The target is a bacterial recombinase.

Target sequence: MEKLDKIFSEYVRIRDADANGYVHCYCCGYPIHWTNAQAMHFMNRRHLGTRFNEENVNAGCPPCNMYQNGNLEAYEAHLIREYGDSIIEKLTMLKTTVTKFAPYEIEEMTKHYKMEVKRLKKEKGL

Starting nanobody, numbered sequentially like the target: QVQLVESGGGLVQAGGSLRLSCAASGISVSNYAMAWYRQDPGKQRALVARIRISGHTIYDDSVKGRFTISRDNAKNTVHLQMNSLKPEDTAVYYCNALNVVSGEDYWGQGTQVTVSS

All structures and binding outcomes here are computed predictions, with no affinity measurements behind them.

## Candidate 1: R52H and I58L

Both mutations fall in the binder's CDR2. R52 forms salt bridges with target D16 and E82 and a hydrogen bond with N58, despite lying near the positive R15. Binder I58 rests against target Y83.

Predicted affinity is far lower, and no reliable binding pose emerges. Histidine is shorter than arginine and mostly uncharged, so it probably cannot bridge both acids, though I58L may also contribute.

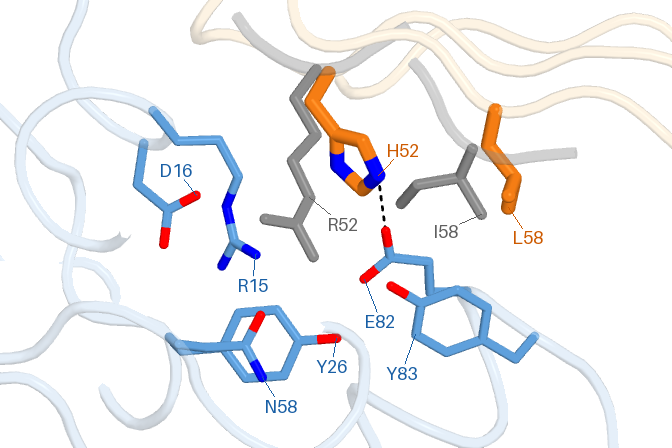
R52H and I58L near target D16, E82 and Y83, with old side chains gray, new ones orange and target residues blue. Only one of the repeated predictions is pictured each time, with dashes for its possible hydrogen bonds; a bond that most other predictions lack is treated as absent in the text.

## Candidate 2: R52H and V100S

R52H is now paired with a mutation in CDR3, where V100 touches target H24.

This candidate also ranks far lower, with its placement uncertain. The shared mutation points to the loss of R52's salt bridges, although serine also removes nonpolar surface.

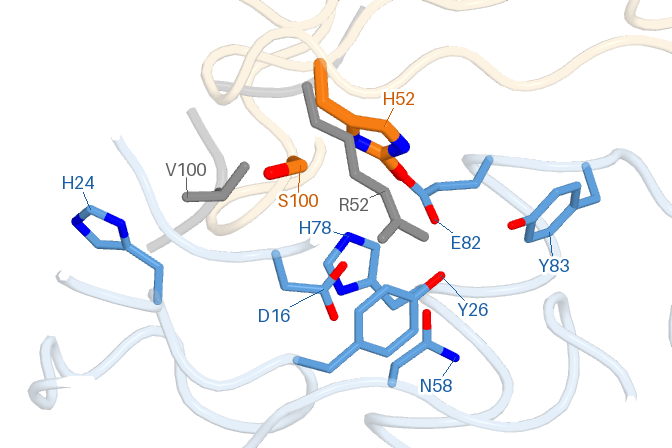
R52H and V100S with target D16, H24, H78 and E82.

## Candidate 3: S54N and H56N

In CDR2, S54 fits against target D16 and A17, hydrogen-bonds to the backbone of R15, and uses its own backbone to bond with K124. H56 lies against target R15.

The candidate is expected to be a much weaker binder and has no dependable pose. Asparagine may crowd the serine's site, while at 56 it offers R15 no ring.

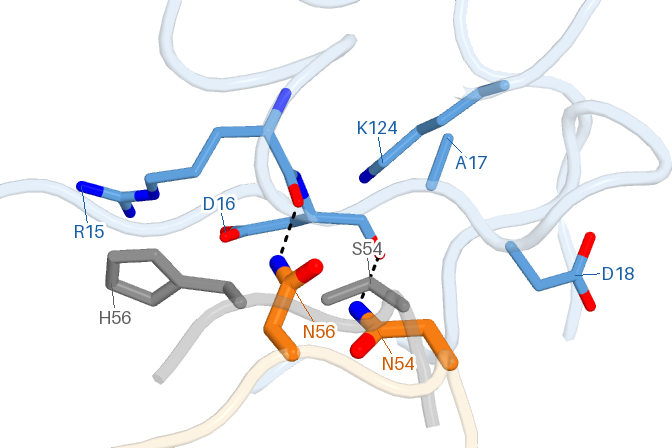
S54N and H56N beside target R15, D16, A17 and K124.

## Candidate 4: S54K and V100Y

Lysine replaces the serine beside target R15 to A17, and tyrosine replaces the valine touching target H24.

Predicted affinity falls sharply, and the pose is unresolved. A long, charged side chain may not fit where serine approaches the target backbone, but tyrosine's bulk could matter too.

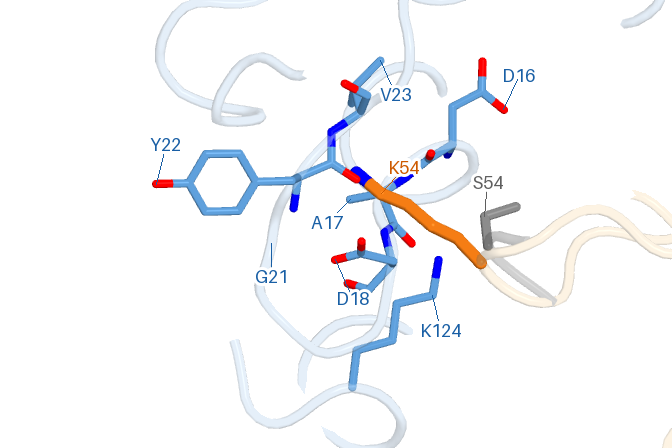
S54K, laid onto the parent's pose, near target D16, A17, D18 and K124.

## Candidate 5: R52K and S54L

These mutations alter both the bridge to target D16 and E82 and the hydrogen bond to the R15 backbone.

The result ranks far below the parent sequence, the best design so far, and lacks a trustworthy pose. Lysine keeps the charge but not arginine's broad, multi-donor tip, and leucine has no hydroxyl. Either loss could be responsible.

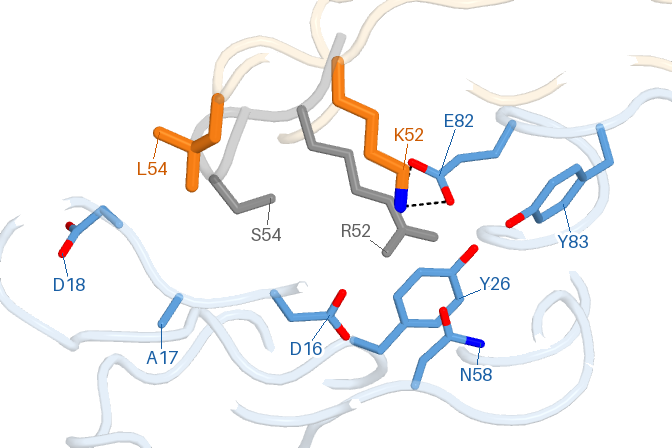
R52K and S54L with target D16, A17, N58 and E82.

## Candidate 6: R52Q and I53R

Glutamine replaces the acid-bridging arginine, and a new arginine replaces neighboring I53, which contacts target H24.

A much weaker binder is expected, with no well-defined placement. CDR2 keeps its net charge, which suggests that the exact position of the charge matters.

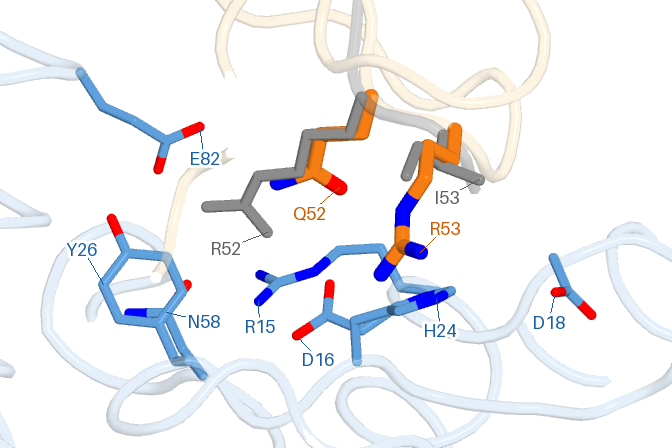
R52Q and I53R, laid onto the parent's pose, near target D16, D18, H24 and E82.

## Candidate 7: L98R and V101I

In CDR3, L98 leans on target R81 and V101 on target G29.

Predicted affinity is essentially unchanged. R98 hydrogen-bonds to the R81 backbone but brings two positive charges together, and I101 finds no lasting contact. Binder R50 shifts its backbone partner from R81 to E82, while binder D61 gains a salt bridge with target K90 and approaches the like-charged E55. Gains and losses may cancel, and the parent sequence stays.

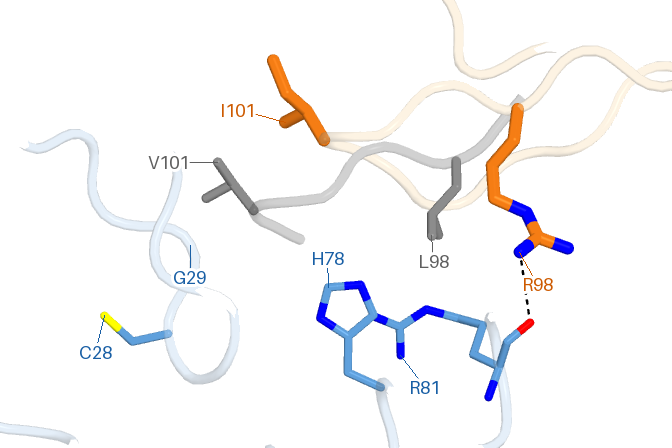
L98R and V101I with target G29, H78 and R81.

## Candidate 8: S54Y and I58L

Tyrosine replaces the small serine against target D16 and A17, and leucine replaces the isoleucine against target Y83.

This pair ranks far lower and yields no credible pose. Tyrosine keeps a hydroxyl but holds it much farther out, again suggesting limited room at 54. The effect of I58L cannot be separated.

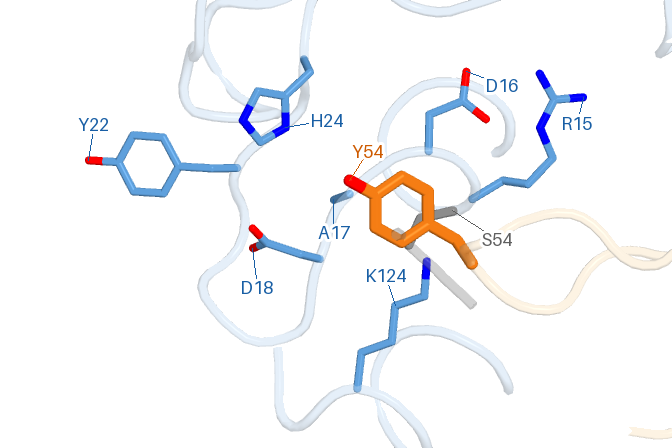
S54Y near target R15, D16, A17 and K124.

## Candidate 9: R50H and R52S

Both CDR2 arginines change. R50 lies against target E82, forms a salt bridge with it and hydrogen-bonds to the R81 backbone. R52 bridges D16 and E82.

Predicted affinity is much lower, and the binder's position is indeterminate. The likely cause is that these two target acids lose their positive partners.

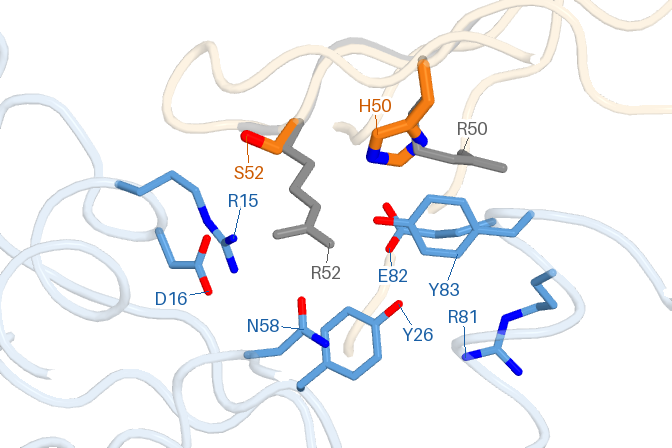
R52S and R50H, laid onto the parent's pose, with target D16, R81 and E82.

## Candidate 10: H56Y and L98F

Each mutated residue touches a target arginine: H56 in CDR2 meets R15, and L98 in CDR3 meets R81.

The candidate is expected to be a stronger binder and becomes the parent sequence. Y56 and F98 keep those partners, and binder Y37 and N96 gain hydrogen bonds to R81. Broad aromatic rings plausibly suit arginine's flat, charged face, but neither mutation can be credited alone.

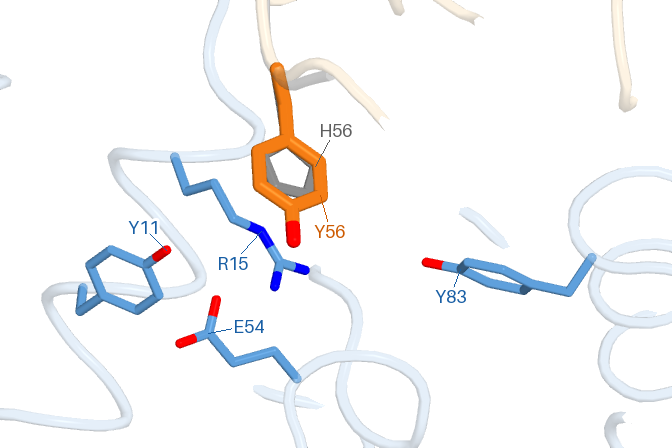
H56Y with target Y11, R15, E54 and Y83.

## Candidate 11: N99D and V100I

In CDR3 of the new parent, N99 has no persistent target contact. V100 now sits against target H78 and hydrogen-bonds to it through the binder backbone.

This candidate ranks higher, so both mutations are carried forward. I100 still touches H78, without the hydrogen bond, D99 makes no stable contact, and binder Y37 loses a hydrogen bond to R81. A larger nonpolar side chain may cover H78 better, but the contacts do not clearly explain the gain.

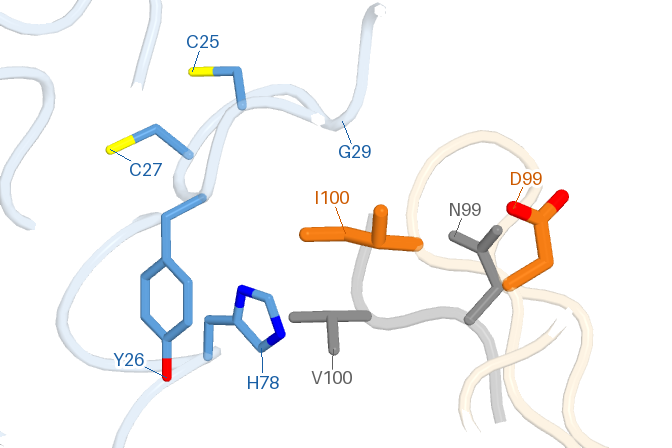
V100I and N99D near target Y26, G29 and H78.

## Candidate 12: V29I and F98L

V29, in CDR1, makes no regular contact with the target. F98, which lies against target R81, reverts to leucine.

Predicted affinity is lower, and the parent is retained. I29 also lacks a contact, while L98 only grazes R81. Binder D105 loses its salt bridge with R81, although a like-charge approach by binder R50 disappears too. The ring may help position R81, though V29I could have an indirect effect.

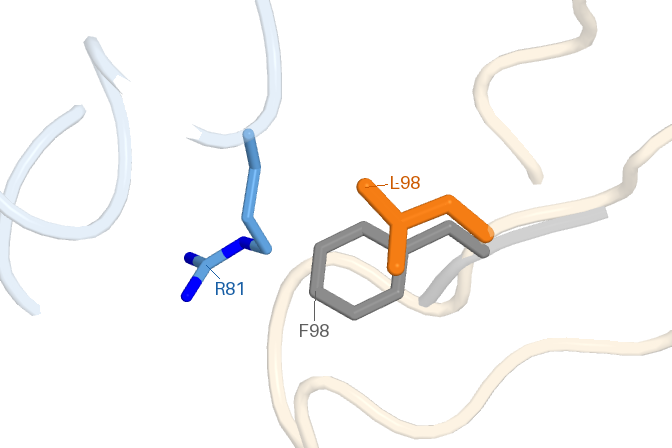
F98L beside target R81.

## Candidate 13: N31E and I53R

N31 in CDR1 has no consistent target partner, and I53 in CDR2 touches target H24.

The candidate ranks level with the parent, which stays. E31 finds no partner either. R53 contacts target D18 and H24, forming a salt bridge with D18 and hydrogen bonds with H24 and the Y22 backbone. Binder I100 also reaches target Y26. The cost of stripping water from polar groups may offset these bonds. This tolerance of R53 points toward R52Q as the problem in candidate 6.

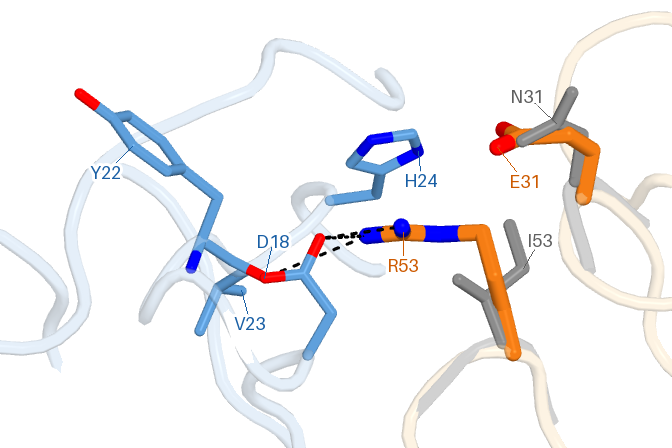
I53R and N31E with target D18, Y22 and H24.

## Candidate 14: I53S and Y56H

Two CDR2 side chains shrink: I53 against target H24, and Y56 against target R15.

A weaker binder is expected, so neither mutation is kept. S53 scarcely reaches D18 and H24, while H56 still meets R15. Binder I100 gains contacts with target Y26 and G29, which apparently do not make up for the smaller CDR2 surface.

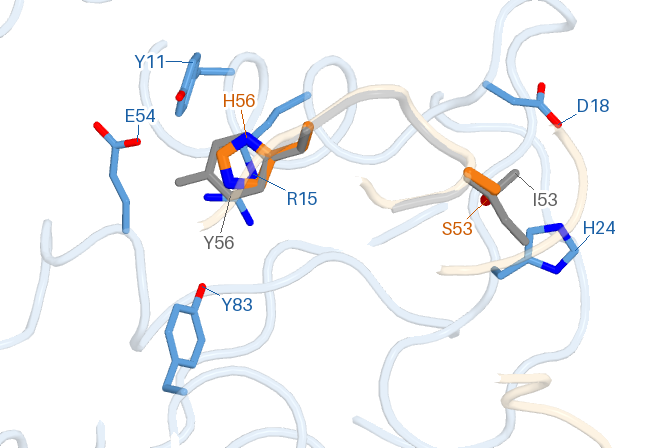
Y56H and I53S with target R15, D18, H24 and Y83.

## Candidate 15: S28T and I100L

S28 in CDR1 has no sustained target contact, while I100 in CDR3 rests on target H78.

Predicted affinity is higher, and both mutations are adopted. L100 keeps the H78 contact and T28 makes none that lasts. Leucine's different branching may fit better, but the contacts alone do not explain the improvement.

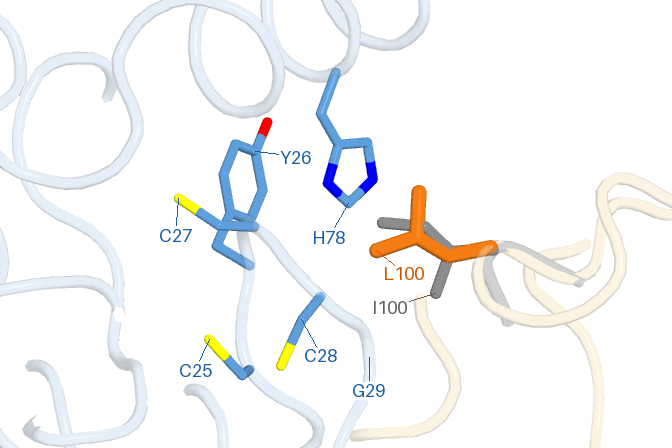
I100L near target Y26, G29 and H78.

## What the target wants

Candidate 15 is the best design overall, carrying S28T, H56Y, L98F, N99D and V100L. It ranks far above the start, and its interface is predicted with confidence.

Final sequence: QVQLVESGGGLVQAGGSLRLSCAASGITVSNYAMAWYRQDPGKQRALVARIRISGYTIYDDSVKGRFTISRDNAKNTVHLQMNSLKPEDTAVYYCNAFDLVSGEDYWGQGTQVTVSS

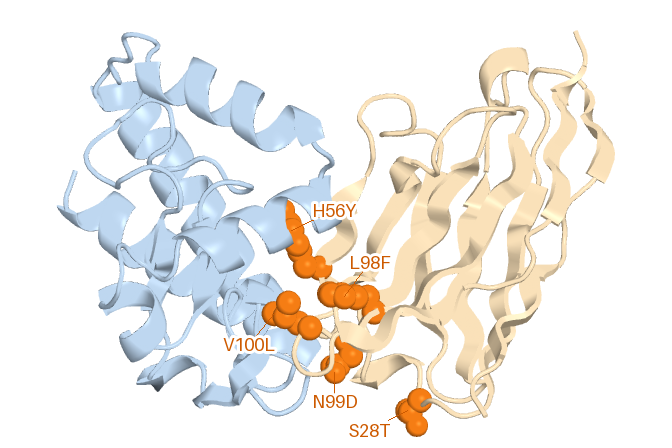
The final complex, with the target pale blue, the binder pale orange and the side chains that differ from the start as orange spheres.

The predictions favor a CDR2 anchored by R52, which bridges target D16 and E82 and hydrogen-bonds to N58 and Y83, and by a small S54 against the target backbone. Every candidate altering either ranks far lower, though always alongside a second mutation. Binder R50 and I58 support this core around target R81, E82 and Y83.

Around it, the predictions favor aromatic rings against the target's arginines, Y56 on R15 and F98 on R81, with binder D105 supplying a salt bridge to R81. Leucine at 100 appears to suit target H78, and V101 covers G29. Position 53 accepts isoleucine or arginine against target H24.

The changes to avoid are replacing R52, even with lysine, enlarging S54, and probably shrinking the side chains at 53, 56 or 98. Extra polar contacts alone do not guarantee higher predicted affinity.